The target is a Trm112 family protein from Actinomycetes, possibly a single domain of it: MTTPDLGAGDAQWVRDALRCPVTRTPLREGTGPDGEPELHNTSPDEPLAYPVRNGVPVLLPDEARPLG

The starting design is a 90-residue minibinder: SEIMAILQQLTQTTLQAGAGNPKQILDVLTVIFEEVAKRLESKKAKRRVKRMMIREAKRAAKNNKKFAKNVKPSDLRDFERALKRIVKNN

The site combines a helical stretch of the target, carrying Trp13, Val14 and Ala17, with loop residues such as Leu18, Val56, Leu59 and Leu60. The target's charged Asp10, Arg19 and Arg24 border this largely hydrophobic surface, and the binder lays its first two helices against it. All structures and effects on binding here are computed predictions, presumably sensible estimates but not measurements.

Each variant is compared with the baseline, the best design so far. Every edit is to the binder.

## Variant 1: position 24

What happens on changing glutamine 24 to leucine in helix 2?

Result: The variant underperforms in silico and is dropped. Gln24 rests against the target's Leu60 and Pro61, but with leucine the binder cannot be placed reliably. This suggests that the polar amide is useful despite its hydrophobic neighbours.

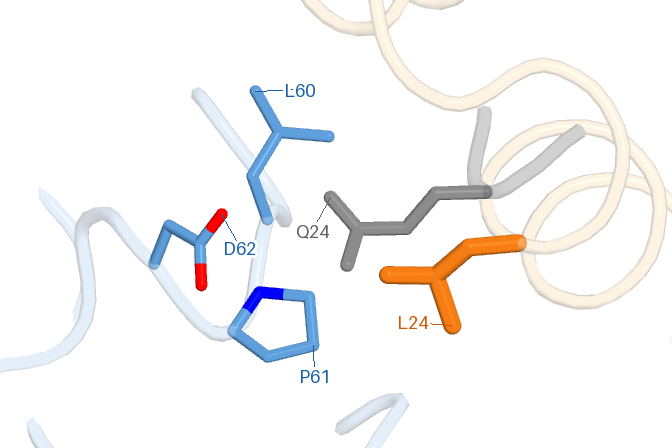
Glutamine 24 to leucine, with the old side chain gray, the new one orange, and target Leu60, Pro61 and Asp62 blue. Each close-up shows one of several predicted models, with close polar atoms joined by dashes; only those that persist from model to model count as bonds in the text.

## Variant 2: position 9

How does glutamine 9 to arginine, in helix 1, fare?

Result: It outperforms the baseline in silico, and Arg9 is carried forward. Gln9 lies along target Thr2, Thr3 and Pro4 and hydrogen-bonds to the Thr2 backbone. The longer, positively charged arginine finds no consistent partner in this model, so the contacts do not explain the gain.

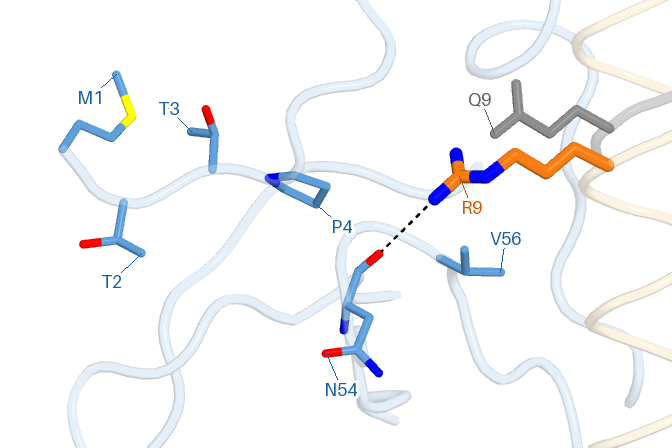
Glutamine 9 to arginine, with target Met1 through Pro4, Asn54 and Val56.

## Variant 3: positions 10 and 13

What if helix 1 takes both leucine 10 to threonine and threonine 13 to valine?

Result: In silico, the pair underperforms by a wide margin, and neither edit stays. In the baseline, Leu10 grazes target Val14, Leu18, Val56 and Pro57, while Thr13 sits against Val56. The variant has no dependable binding arrangement. A small polar residue may suit the hydrophobic surroundings of position 10 poorly, but either edit could be responsible.

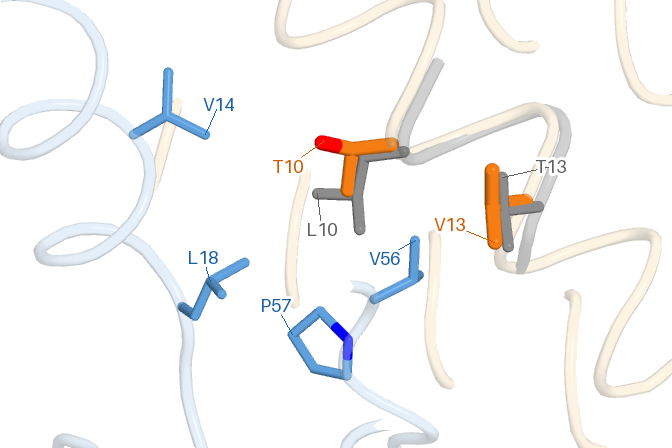
Leucine 10 to threonine and threonine 13 to valine, with target Val14, Leu18, Val56 and Pro57.

## Variant 4: position 40

What follows from leucine 40 to arginine, in the loop after helix 2?

Result: This variant greatly underperforms in silico, so Leu40 remains. The leucine leans on the target's Trp13, whereas arginine leaves the binder's placement uncertain. A charged group is probably a poor substitute for hydrophobic cover on that ring.

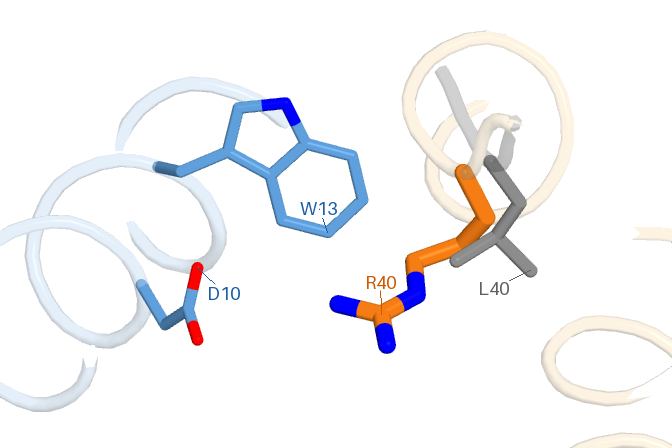
Leucine 40 to arginine, with target Asp10 and Trp13.

## Variant 5: positions 3 and 17

How do isoleucine 3 to tyrosine and alanine 17 to isoleucine work together, at opposite ends of helix 1?

Result: They underperform in silico and are set aside. Tyr3 keeps the isoleucine's contacts with target Asp10 and Trp13 and adds a backbone hydrogen bond to Asp10. Ile17 presses on target Val56 and Val58, where alanine only skims Val58 and Leu60. The binder's Glu2, however, loses touch with Asp10. Added contacts need not improve a design, and the effects of these edits cannot be separated.

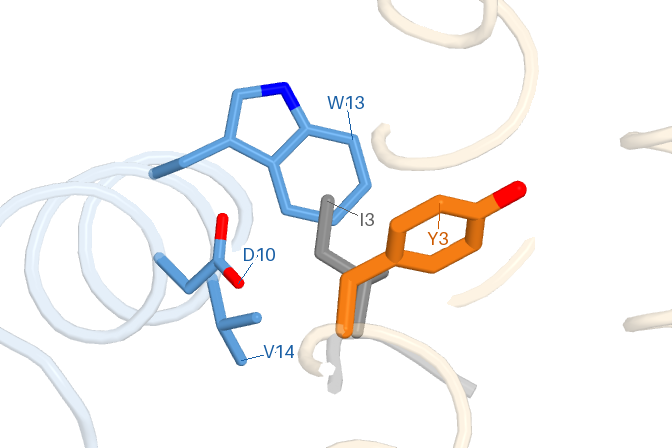
Isoleucine 3 to tyrosine, with target Asp10, Trp13 and Val14.

## Variant 6: positions 24 and 31

What do glutamine 24 to arginine and valine 31 to lysine do in helix 2?

Result: The combination underperforms heavily in silico, and the baseline stands. Before the edits, Gln24 touches target Pro61 and Val31 touches target Arg24; afterwards, no reliable complex emerges. Lysine may be repelled by that target arginine, although this variant does not isolate its effect.

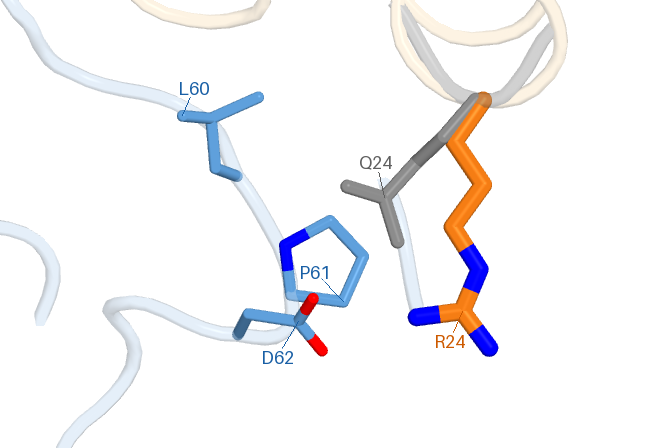
Glutamine 24 to arginine, overlaid on the earlier design's pose, with target Leu60, Pro61 and Asp62.

## Variant 7: position 6

What is the effect of isoleucine 6 to tyrosine in helix 1?

Result: The variant far outperforms the baseline in silico, and Tyr6 joins Arg9. Ile6 contacts target Asp10, Ala11 and Val14. Tyrosine gives up Asp10, keeps the others and reaches Arg15 and Val56, so its ring plausibly helps by bridging the target's helix and the Val56 loop.

The binder also shifts. Its Ile3 and Met4 meet target Leu6, and its Arg9 meets target Asn54. In helix 2, Ile25, Val28 and Val31 lose their respective contacts with target Leu60, Pro21 and Arg24.

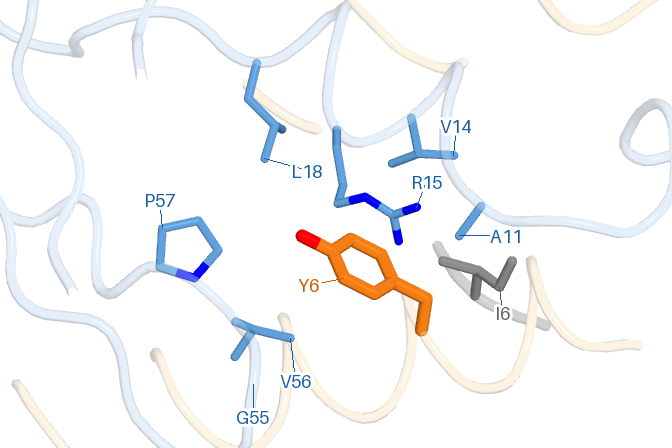
Isoleucine 6 to tyrosine, with target residues including Ala11, Val14, Arg15 and Val56.

## Variant 8: position 13

How does the design respond to threonine 13 to glutamine in helix 1?

Result: It underperforms sharply in silico, so Thr13 stays. Threonine sits against target Arg53 and Val56 and hydrogen-bonds to Asn54. Glutamine preserves these interactions, reaches Val58 and bonds to the backbone of Arg53 and Val56. Elsewhere, binder Arg9 stops resting on Asn54, and binder Thr14 and Gln24 part from target Leu60. Accommodating the longer side chain may compromise the surrounding fit.

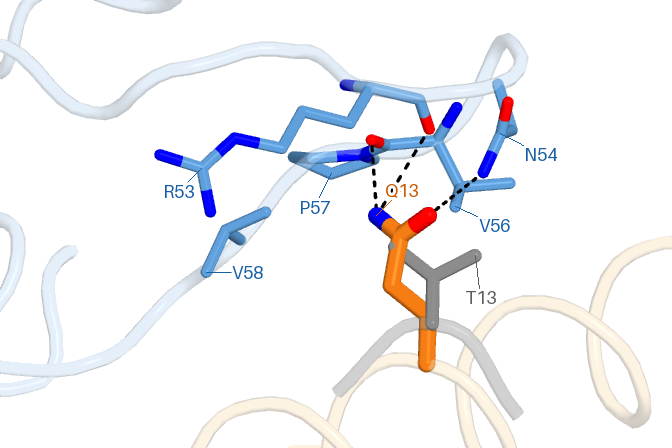
Threonine 13 to glutamine, with target Arg53, Asn54, Val56, Pro57 and Val58.

## Variant 9: position 48

What comes of arginine 48 to methionine in helix 3?

Result: The variant roughly ties with the baseline in silico and is not adopted. Arg48 has no stable target partner here, while methionine lies against target Leu6. That hydrophobic contact brings no evident advantage.

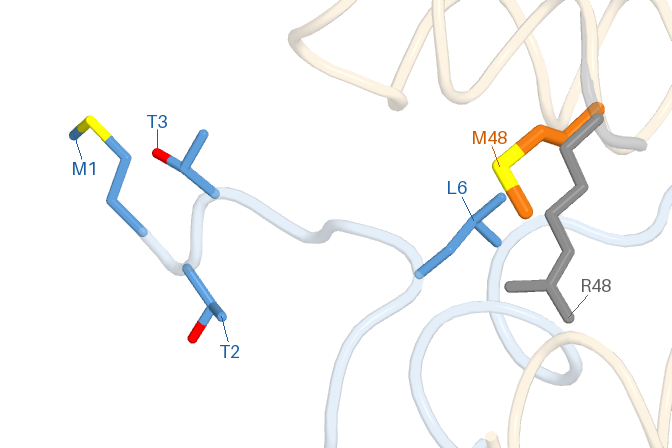
Arginine 48 to methionine, with target Met1, Thr2, Thr3 and Leu6.

## Variant 10: position 6

How does tyrosine 6 to tryptophan, in helix 1, compare?

Result: Tryptophan underperforms in silico, and Tyr6 is retained. The larger ring still meets target Arg15 and Val56, but trades Ala11 and Val14 for Leu6, Leu18 and Pro57. Binder Ile3 gains target Ala11, while binder Met4 loses Leu6 and binder Leu10 loses Leu18. Tryptophan may fit the target's helix less well and intrude on the space used by Leu10.

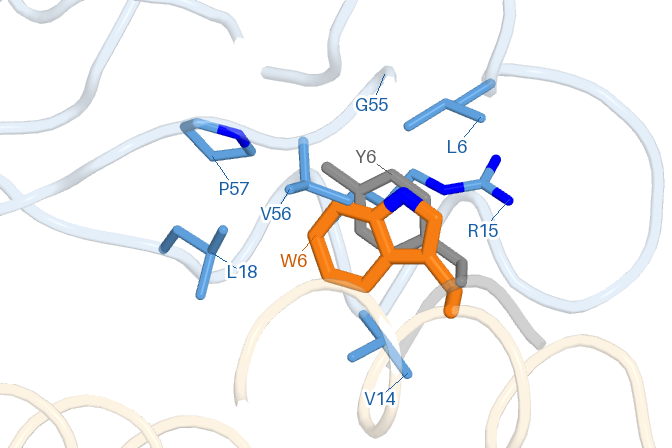
Tyrosine 6 to tryptophan, with target residues including Leu6, Arg15, Leu18, Val56 and Pro57.

## Variant 11: position 9

What happens with arginine 9 to tryptophan in helix 1?

Result: In silico it underperforms severely, leaving Arg9 in place. In the current baseline, arginine runs along target Asn54 and Val56 and hydrogen-bonds to the Asn54 backbone. Tryptophan yields no trustworthy placement, perhaps because a rigid ring cannot reproduce that flexible, polar reach.

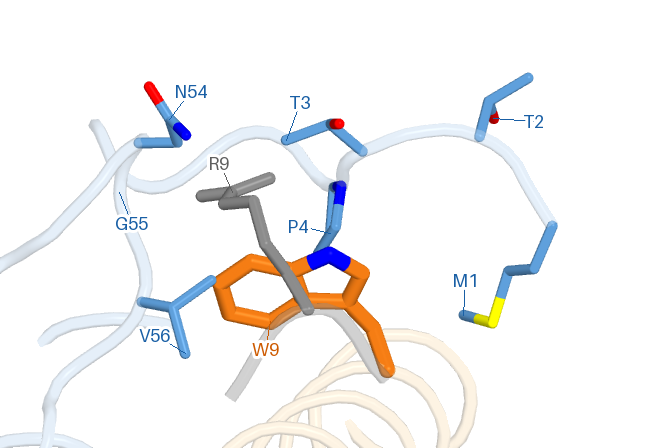
Arginine 9 to tryptophan, with target Met1 through Pro4 and Asn54 through Val56.

## Variant 12: positions 2 and 6

What if glutamate 2 to alanine accompanies tyrosine 6 to leucine in helix 1?

Result: The pair greatly underperforms in silico and is discarded. Ala2 touches target Asp10, as glutamate does. The new leucine contacts Asp10 and Ala11 but lacks the tyrosine's reach to target Val14, Arg15 and Val56.

The binder moves, regaining helix 2 contacts that include a salt bridge from Glu34 to target Arg24. Its Ile3 and Met4 leave target Leu6, and Arg9 loses its bond to target Asn54. Removing the tyrosine bridge is a plausible cause, though the edit at position 2 may contribute.

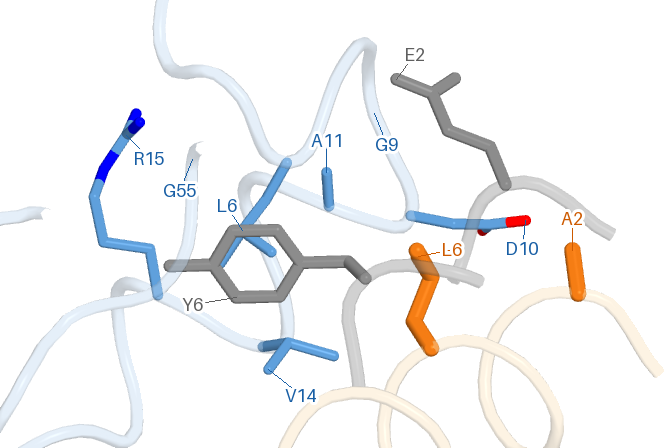
Tyrosine 6 to leucine and glutamate 2 to alanine, with target residues including Asp10, Ala11, Val14 and Arg15.

## Variant 13: position 9

How does arginine 9 to tyrosine fare in helix 1?

Result: It underperforms by a large margin in silico, and Arg9 stays. Arginine's contacts with target Asn54 and Val56 give way to a complex too uncertain to interpret. Together with the tryptophan variant, this suggests that aromatic bulk is unsuitable here, even when it can hydrogen-bond.

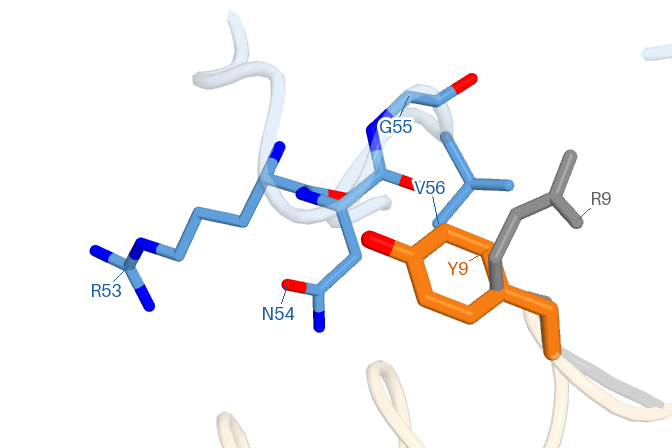
Arginine 9 to tyrosine, overlaid on the earlier design's pose, with target Arg53 through Val56.

## Variant 14: position 17

What does alanine 17 to asparagine do in helix 1?

Result: The two designs are about level in silico, so Ala17 remains. Asparagine keeps the alanine's contact with target Val58 and also touches and hydrogen-bonds to Arg53. The new bond may merely repay the cost of taking polar groups out of water.

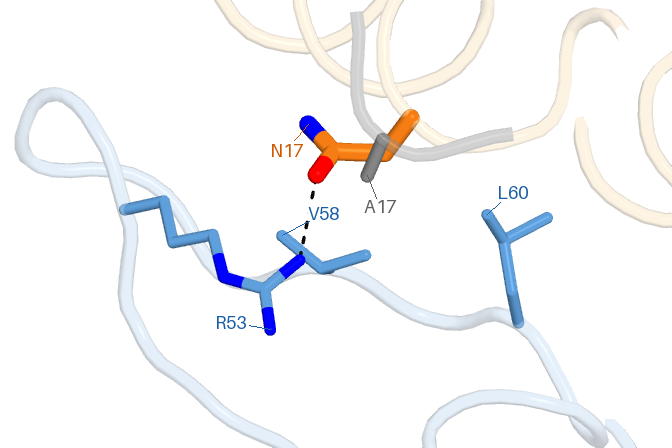
Alanine 17 to asparagine, with target Arg53, Val58 and Leu60.

## Variant 15: positions 3 and 25

What follows from isoleucine 3 to alanine in helix 1, combined with isoleucine 25 to alanine in helix 2?

Result: This variant outperforms the baseline in silico, and both edits are kept. Ala3 retains the contact with target Trp13 but not Leu6, while position 25 only brushes target Leu60 before and after. Binder Met4 also leaves Leu6, and binder Thr14 and Gln24 leave Leu60. These losses do not explain the improvement, and neither alanine can be credited alone.

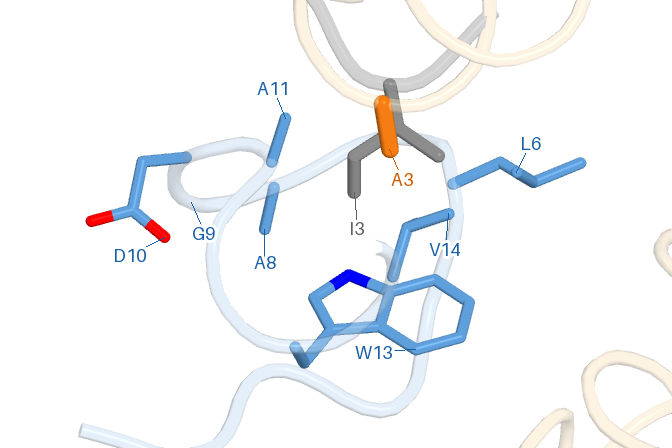
Isoleucine 3 to alanine, with target residues including Leu6, Asp10, Trp13 and Val14.

## Variant 16: position 1

What is the effect of serine 1 to asparagine at the binder's amino terminus?

Result: Performance in silico is essentially unchanged, and Ser1 stays. Serine hydrogen-bonds to the backbone of target Leu6, whereas asparagine makes only glancing contact with Asp10. That terminal bond appears dispensable.

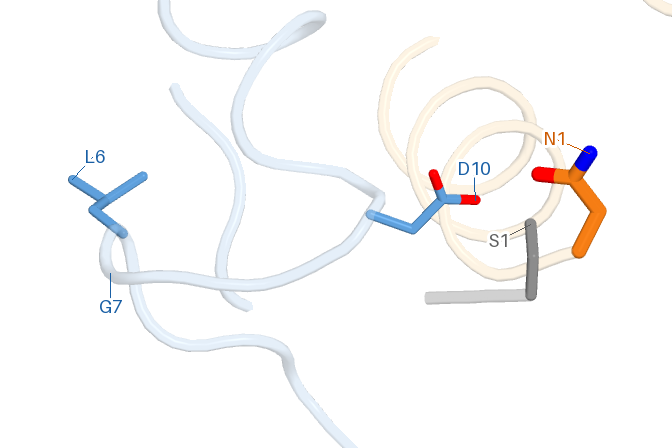
Serine 1 to asparagine, with target Leu6, Gly7 and Asp10.

## Variant 17: positions 28 and 74

How do valine 28 to alanine in helix 2 and serine 74 to lysine in helix 5 fare together?

Result: They roughly match the baseline in silico and are not carried forward. Alanine reduces the valine's contact with target Leu59 and Leu60 to a light touch, and neither residue at position 74 engages the target consistently. Binder Ser1, Met4 and Gln24 pick up target Gly7, Leu6 and Leu60 respectively, which may offset the loss.

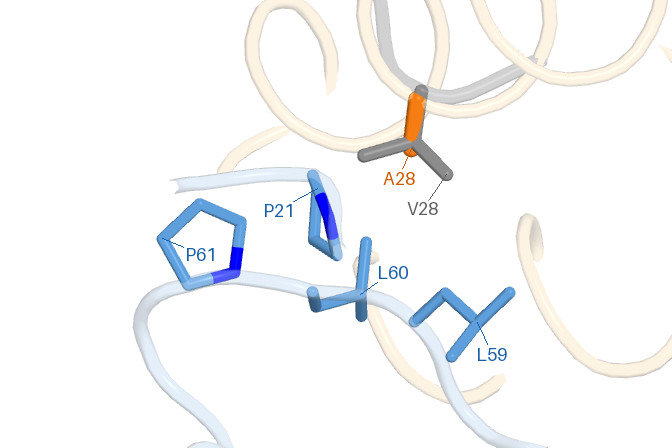
Valine 28 to alanine, with target Pro21, Leu59, Leu60 and Pro61.

## The design and its interface

The best design overall is variant 15: SEAMAYLQRLTQTTLQAGAGNPKQALDVLTVIFEEVAKRLESKKAKRRVKRMMIREAKRAAKNNKKFAKNVKPSDLRDFERALKRIVKNN

It carries isoleucine 3 to alanine, isoleucine 6 to tyrosine, glutamine 9 to arginine and isoleucine 25 to alanine. It far outperforms the starting design in silico, and its interface is predicted with confidence.

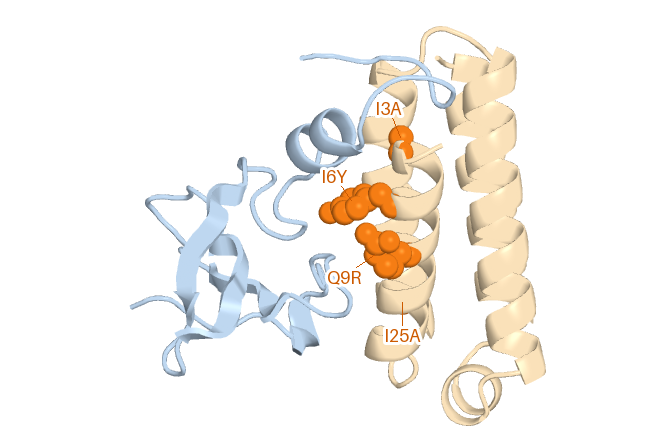
The whole final complex, with the target pale blue, the binder pale orange and side chains that differ from the start as orange spheres.

On helix 1, the predictions favor tyrosine at position 6, spanning the target's helix and Val56. They also favor arginine at 9 and a compact threonine at 13, both hydrogen-bonding to target Asn54. Between them, the hydrophobic Leu10 covers target Leu18, Val56 and Pro57, although it is never edited alone.

Beyond that helix, the predictions favor glutamine at 24, which hydrogen-bonds to target Asp62 in the final model, and leucine at 40 against target Leu6 and Trp13. Alanines at 3 and 25 are favored as a pair, while the edits tried at 1, 48, 28 with 74, and 17 on its own make little difference.

The changes predicted to weaken binding, and so to avoid, are aromatic rings at 9, tryptophan or a return to isoleucine at 6, glutamine at 13, leucine at 24, and positive charge at 40 or at 24 and 31 together. The modelled site rewards side chains of suitable size and polarity more than it rewards extra contacts.